# Fitting a minibinder to D-glycerate 2-kinase

On this D-glycerate 2-kinase from Alphaproteobacteria, the binder covers a largely nonpolar surface formed by a helix and neighboring strands, bordered by more polar loops. The binder is a helical protein of 74 residues whose fourth helix makes most of the starting contacts.

Target sequence: MAESNSLTLIATPFFALEAAADVARRAGVTPIILGDALEGESCSAGTLFAGMARSVRQHGQPVVAPAVLLSGGETTVTIRPGEKPGKGGRNTEFLLACAQNLAGEAGIWGMAGDSDGIDGTEDAAGALIGPQTLARGAALGLSAEDFLKRHDSYSYFKKLDDLVMTGPTLTNVNDIRMILVL

Starting binder: MTPYERVKEVYRRWARGEITYEEASREFFALLEEAEERVLEEYAEDEEEGDEDMRYMILLYLIFFPFIRAMRRR

Folding the sequences together gives this model.
Amino acid sequence: MAESNSLTLIATPFFALEAAADVARRAGVTPIILGDALEGESCSAGTLFAGMARSVRQHGQPVVAPAVLLSGGETTVTIRPGEKPGKGGRNTEFLLACAQNLAGEAGIWGMAGDSDGIDGTEDAAGALIGPQTLARGAALGLSAEDFLKRHDSYSYFKKLDDLVMTGPTLTNVNDIRMILVL
Amino acid sequence: MTPYERVKEVYRRWARGEITYEEASREFFALLEEAEERVLEEYAEDEEEGDEDMRYMILLYLIFFPFIRAMRRR
């Protein structure tokens, strides 16, 4: 239904997540949609998703691999009074926190992005992570902890060439967060 | 061009308007098939796991792609 020339916004966050899930099934990957309205601190969400990914890998719960955990909803990056944040966004902070907690665990990859084309900066960006993300960062002299502390996660992924540019989309649309376990 | 860069370039070509969604999707599935064949060959020969990383990356882009398309304005 996204192809009407006289459209108002008709795509919903859940409909878009189902589109991703359909392709996952075609590719032999079992999707699980955790919800389309997950909120909270981006770095906390990253920690929770790392735990869920390990549970999938170790225990086949909540779903048996090969699997992809999918969610939508807008997480938040809270800036403390007096902080001068770097160039971060909710999706890049989610991913960097997730990568830090996974600590290079094999078999777990992630991607997240803002469907409205803006992830807390003028550049429309998401990013991806894998088992080598932190090691690649360290080889360039980058500390994930430092970039998270400064809310500068966008710059971390830019230096790694791991940004995913989403481009302009419809306004007021959710993020997508994906964690893939094979 | 590395296998890693090949995957990213398909997405970037679509984002730049150089290929259609259908063309990009076909390229992603073709890359996935190629990577899966190489993983099986590597396993059988007990060699590097480089193509497993590519397989993961292709799957990430494949699954991410329809979400972004569903949300885009024409």
């Amino acid at each position: 239904m996204a192809e009407s020339n006289s459209l108002t916004l008709i795509a919903t966050p859940f409909f878009a997540l189902e589109a991703a899930a359909d392709v996952a099934r075609r590719a032999g990957v079992t999707p699980i949609i955790l919800g389309d309205a997950l909120e909270g601190e981006s770095c906390s969400a990253g920690t929770l998703f790392a735990g869920m990914a390990r549970s999938v890998r170790q225990h086949g719960q909540p779903v048996v691999a090969p699997a992809v955990l999918l969610s939508g909803g807008e997480t938040t990056v809270t800036i403390r009074p007096g902080e001068k944040p770097g160039k971060g966004g909710r999706n890049t902070e989610f991913l960097l926190a997730c990568a830090q907690n996974l600590a290079g665990e094999a078999g777990i990859w992630g991607m997240a992005g803002d469907s409205d084309g803006i992830d807390g900066t003028e550049d429309a960006a998401g990013a991806l992570i894998g088992p080598q993300t932190l090691a690649r960062g360290a080889a360039l002299g980058l500390s994930a902890e430092d970039f998270l502390k400064r809310h500068d996660s966008y710059s971390y992924f830019k230096k790694l060439d791991d940004l995913v540019m989403t481009g302009p989309t419809l306004t007021n649309v959710n993020d997508i967060r994906m964690i893939l376990v094979l | 061009m590395t296998p890693y860069e090949r995957v990213k370039e398909v997405y970037r070509r679509w984002a730049r308007g150089e290929i259609t969604y259908e063309e990009a999707s076909r390229e992603f599935f073709a890359l996935l098939e190629e990577a899966e064949e190489r993983v099986l060959e590597e396993y059988a020969e007990d060699e590097e796991e480089g193509d497993e990383d590519m397989r993961y990356m292709i799957l990430l882009y494949l699954i991410f792609f329809p979400f972004i398309r569903a949300m885009r304005r024409r």

All structures and binding effects here are computed, and none has been measured in a laboratory. Each mutant is built on, and compared with, the best design so far, called the working design. Mutations are always in the binder, and target residues are identified as such.

## The edges of the interface

What does R72W do? Near the end of helix 4, R72 only grazes target T166, P168 and T169.

Prediction: The modelled interaction is essentially unchanged, and R72 stays. Tryptophan rests against target T166 and G167, but binder F64 and I68 lose touch with T166, so it may simply trade one contact for another.

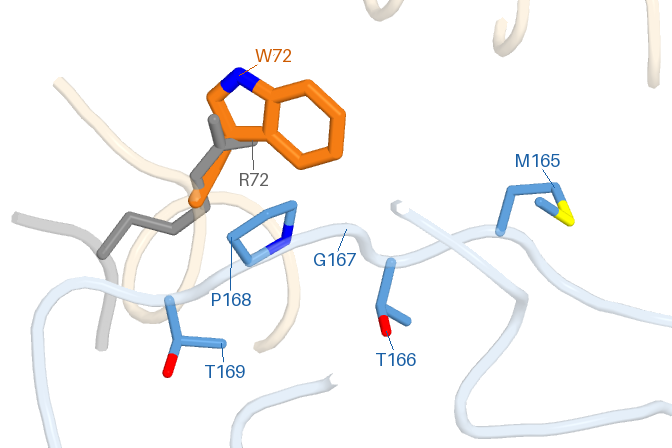
R72W beside target M165 through T169, with the old side chain gray, the new one orange and target residues blue. The close-ups each come from a single predicted structure, whose polar contacts are dashed; the discussion ignores those that don't recur across predictions.

Does Y21F matter? Y21, in helix 2, has no lasting contact with the target.

Prediction: The mutant scores above the starting design and becomes the working design. Phenylalanine makes no lasting contact either, so the interface does not explain why removing the hydroxyl helps.

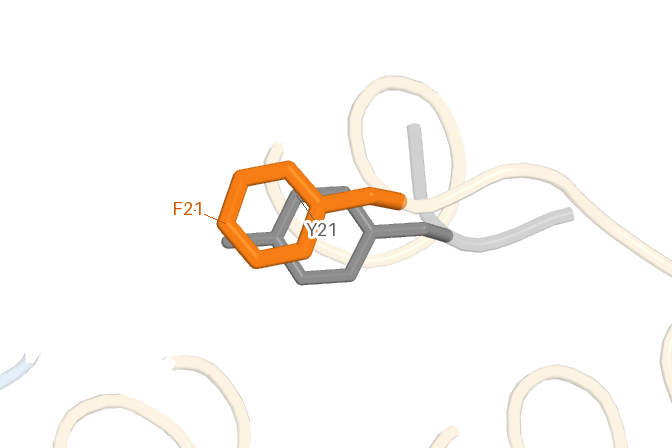
Y21F, with no target residue near enough to draw.

What about E22S+R38E+Y56A? E22 and R38 have no regular partners on the target. Y56 lies against target G107, W109, L180 and L182 and hydrogen bonds to the G107 backbone.

Prediction: The combination is predicted to improve binding, and all three mutations are carried forward. A56 keeps only target W109, S22 meets target M165, and E38 stays clear. The binder shifts, bringing F21 onto target L128 and D161, while binder K8 loses its salt bridge to D161. Trimming the tyrosine may allow this new seating, but no mutation is tested alone.

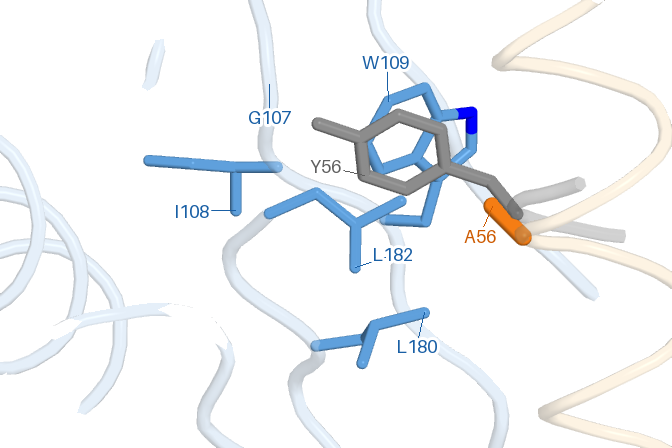
Y56A with target G107, I108, W109, L180 and L182.

## The target helix and the strands beside it

How does L40R fare? L40, in helix 3, sits against target V23, R26 and A27.

Prediction: The modelled interaction gets weaker, so leucine stays. Arginine still touches V23 but brings its positive charge close to target R26. Repulsion and reduced nonpolar packing are likely causes.

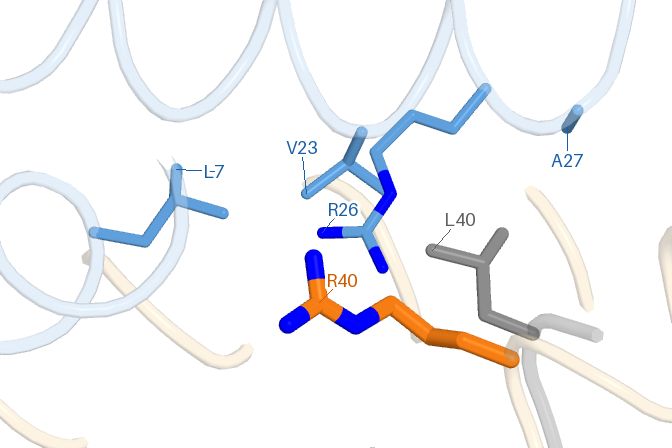
L40R near target L7, V23, R26 and A27.

What happens with E41D+L60Y+R73E? E41 skims target R26, and R73 skims target N172. L60 nestles against target W109, G110, M111 and L180.

Prediction: The calculation disfavors this mutant, and it is dropped. D41 forms a salt bridge with target R26, Y60 hydrogen bonds to the backbone of target W109 and G110, and E73 has no partner. Meanwhile binder Y61 loses target M111 and V164. The larger ring at 60 may disturb its neighbor, although the other mutations could contribute.

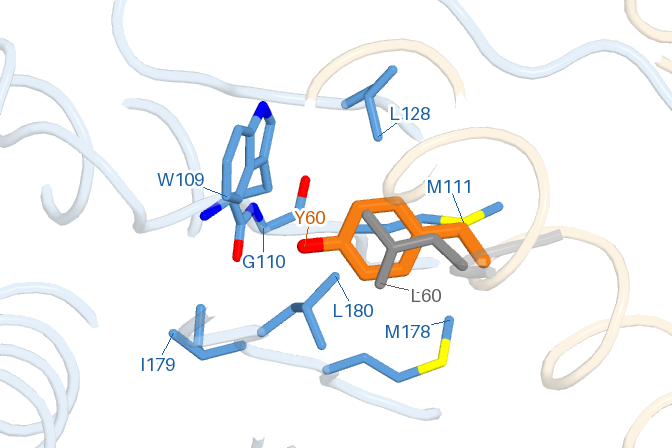
L60Y among target W109, G110, M111, L128, M178 and L180.

Where does E36Q+L40K+L59P lead? E36 brushes target V23, L40 covers target V23, R26 and A27, and L59 contacts target V29 and L180.

Prediction: These changes are predicted to destabilize the complex and are not kept. Q36 brushes target A27, K40 leaves the surface, and P59 adds A27 to leucine's partners. The binder moves, and F21 loses target L128 and D161. Proline may distort helix 4, and a positive charge at 40 is again suspect, but their effects cannot be separated.

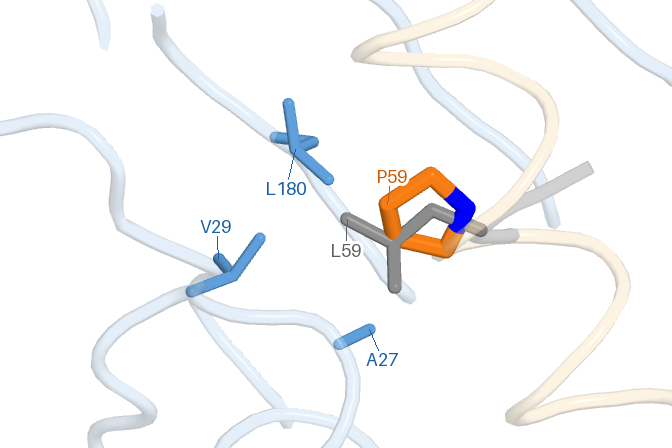
L59P beside target A27, V29 and L180.

## Along helix 4 and the flanking loops

What follows from F21M+E41K+F67D? F21 now lies along target L128 and D161 through V164. E41 is at the fringe of target R26, and F67 contacts target A16, N174, D175 and I176.

Prediction: The mutant scores level with the working design, which stands. M21 retains part of the packing and a backbone hydrogen bond to target D161, while K41 has no partner. D67 hydrogen bonds to target N174, perhaps compensating for the lost ring.

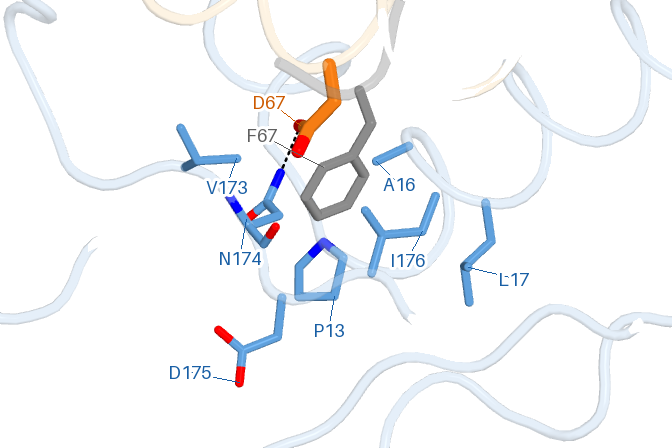
F67D near target A16, L17, N174, D175 and I176.

How does the complex respond to P66A? P66 sits within helix 4, against target A19 and V23.

Prediction: The modelled interaction gets stronger, and A66 joins the working design. Alanine touches only V23, while binder R72 gains a hydrogen bond to the target T169 backbone. Alanine restores the backbone NH that proline lacks, so a more regular helix plausibly outweighs the lost contact.

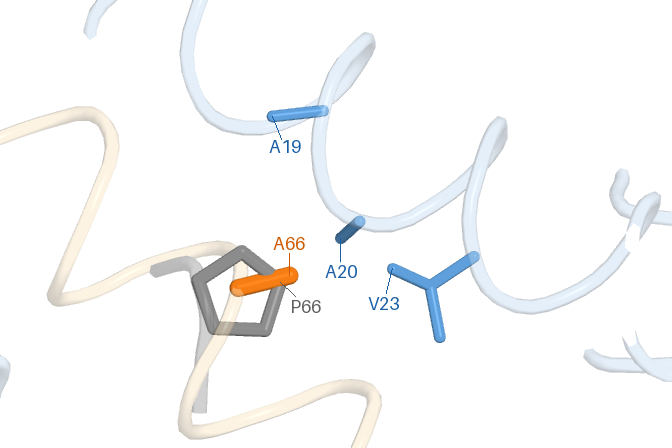
P66A facing target A19, A20 and V23.

Does F29M+L59I+L62F make a difference? F29 rests on target T166, L59 on target V29 and L180, and L62 just reaches target V23.

Prediction: The calculation shows no clear preference, so none is adopted. M29 and I59 keep the same partners, F62 sits more fully on target V23, and binder R72 loses its hydrogen bond. These nonpolar swaps seem to fill much the same roles.

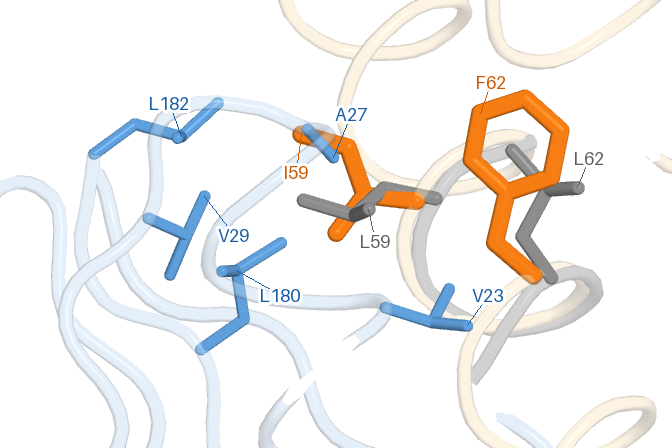
L59I and L62F with target V23, A27, V29, L180 and L182.

What is the effect of S22K+A56F+F67R? S22 hydrogen bonds to target D161, and A56 touches target W109. F67 fits among target A16, L17, S115 and N174 through I176.

Prediction: The mutant scores far below the working design and is discarded. K22 keeps only the backbone bond to target D161 and touches target M165. R67 hydrogen bonds to target N174 and D175. F56 reaches target L180 and L182, while binder E52 and D53 lose interactions with target W109. Bulk at 56 may crowd that area, and arginine may fit poorly at 67, but neither is tested alone.

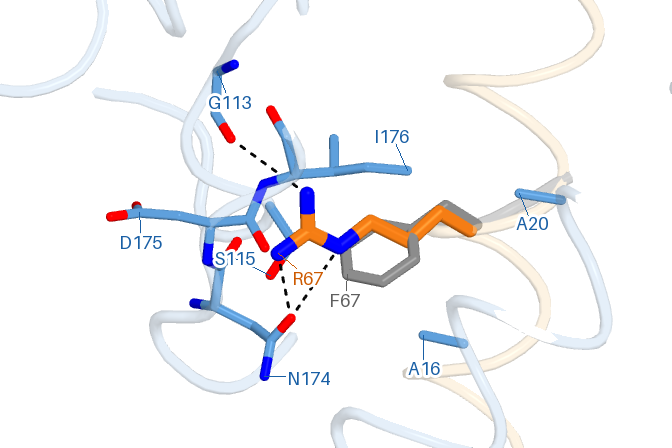
F67R surrounded by target A16, A20, G113, S115 and N174 through I176.

What does F21R bring? F21 packs along target L128 and D161 through L163, with a backbone hydrogen bond to D161.

Prediction: Modelled binding holds roughly steady, and F21 remains. Arginine preserves the backbone bond and forms a salt bridge with target D162, but also approaches target R136. Attraction and repulsion may cancel.

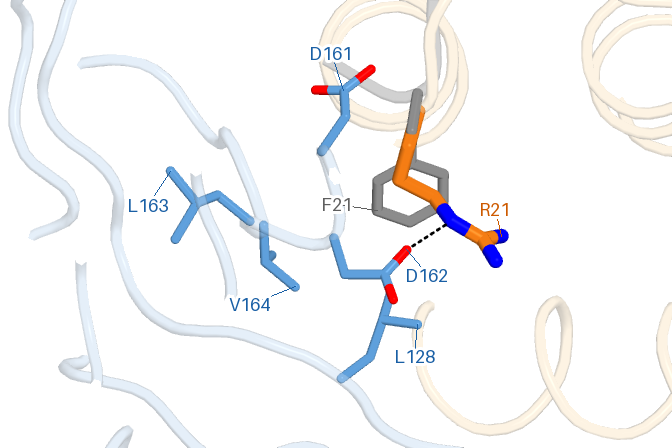
R21 replacing F21 beside target L128 and D161 through V164.

## The central strands and the binder's tip

What comes of Y61V? Y61 leans on target M111 and V164.

Prediction: The calculation rates the two about equally, so Y61 stays. Valine hardly reaches M111, but binder S22 and R26 gain contacts with target M165, possibly making up the difference.

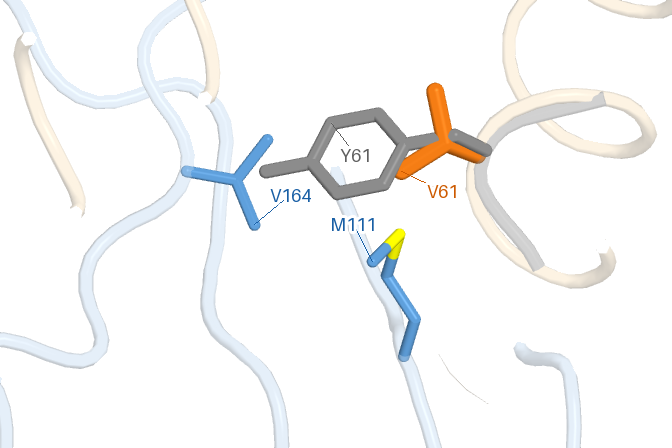
Y61V next to target M111 and V164.

How does Y43N+L60G+F64M compare? Y43 touches target A27, and L60 covers target W109 through M111 and L180. F64 spans target M111, G113, A125, V164, T166, I176 and M178.

Prediction: The set is predicted to impair binding and is left behind. N43 and G60 scarcely reach the target, and M64 covers a smaller patch. Thinner nonpolar packing is a likely cause, and glycine may also loosen the helix.

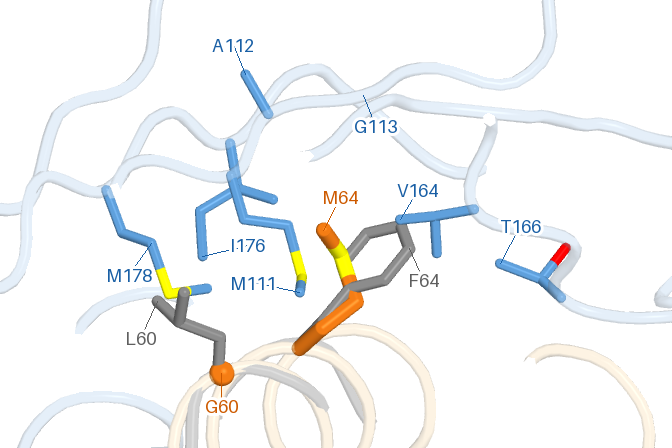
F64M and L60G with target M111, G113, V164, T166, I176 and M178.

What about L60I alone? Leucine contacts target W109, G110, M111 and L180.

Prediction: The modelled interaction is about as strong as before, and L60 is retained. Isoleucine keeps target M111 and L180 and exchanges the others for L128 and M178. Similar size and nonpolar character probably suffice here.

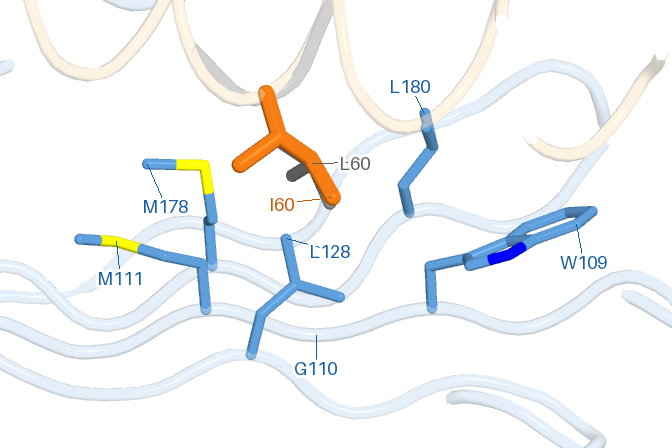
L60I among target W109, G110, M111, L128, M178 and L180.

What results from R26E+F64K+I68V? Binder R26 rests on target M165, F64 spans the patch around target M111 and M178, and I68 touches target S115 and T169.

Prediction: The mutant scores about the same and is not adopted. E26 loses contact, and V68 keeps only target S115. K64 still lies against target M111 and M178 and hydrogen bonds to target T166. Its hydrocarbon stem may partly stand in for the ring.

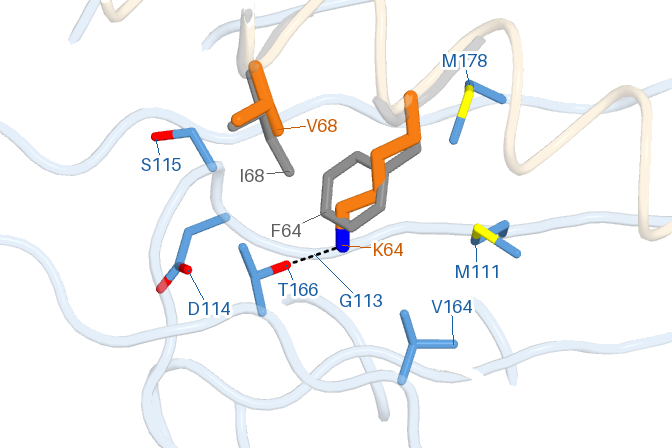
F64K and I68V near target M111, S115, V164, T166 and M178.

Does R74W change anything? R74, at the binder's C terminus, has no consistent target contact.

Prediction: The calculation is indifferent, and R74 stays. Tryptophan settles against target P13 and F15, but contacts from a presumably flexible terminus may add little.

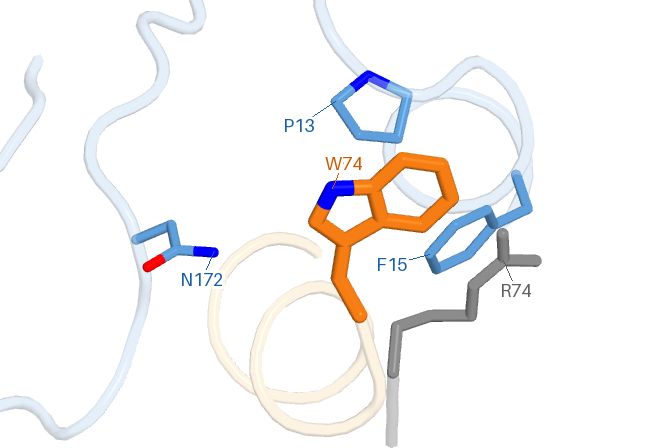
R74W beside target P13, F15 and N172.

## What this surface wants

The best design carries Y21F+E22S+R38E+Y56A+P66A. It scores far above the start, and its interface is predicted with confidence.

Final binder: MTPYERVKEVYRRWARGEITFSEASREFFALLEEAEEEVLEEYAEDEEEGDEDMRAMILLYLIFFAFIRAMRRR

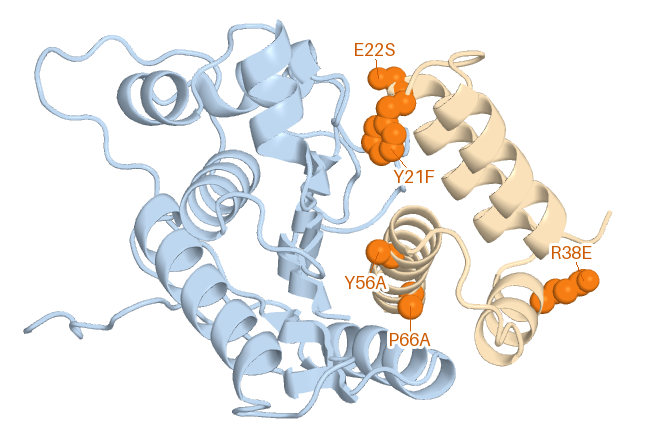
The final complex, with the target pale blue, the binder pale orange and side chains that differ from the start as orange spheres.

The predictions favor a proline-free helix 4 with a nonpolar face: binder L59, L60, I63, F64 and F67 cover the target's helix and strands. Position 60 appears to suit leucine or isoleucine, with tyrosine and glycine seen only in disfavored combinations. The rings at 64 and 67 pack broadly, yet K64 and D67, which form hydrogen bonds, are each tolerated within a combination.

Alanine is favored over proline at 66, and a small residue at 56 belongs to a favored set. Binder F21 and S22 hold the loop around target D161, with position 21 also accepting methionine or arginine.

The calculations argue for keeping leucine at 40 and avoiding positive charge there, beside target R26. They give little reason to add tryptophans at the binder's tip, or to expect new salt bridges alone to improve binding.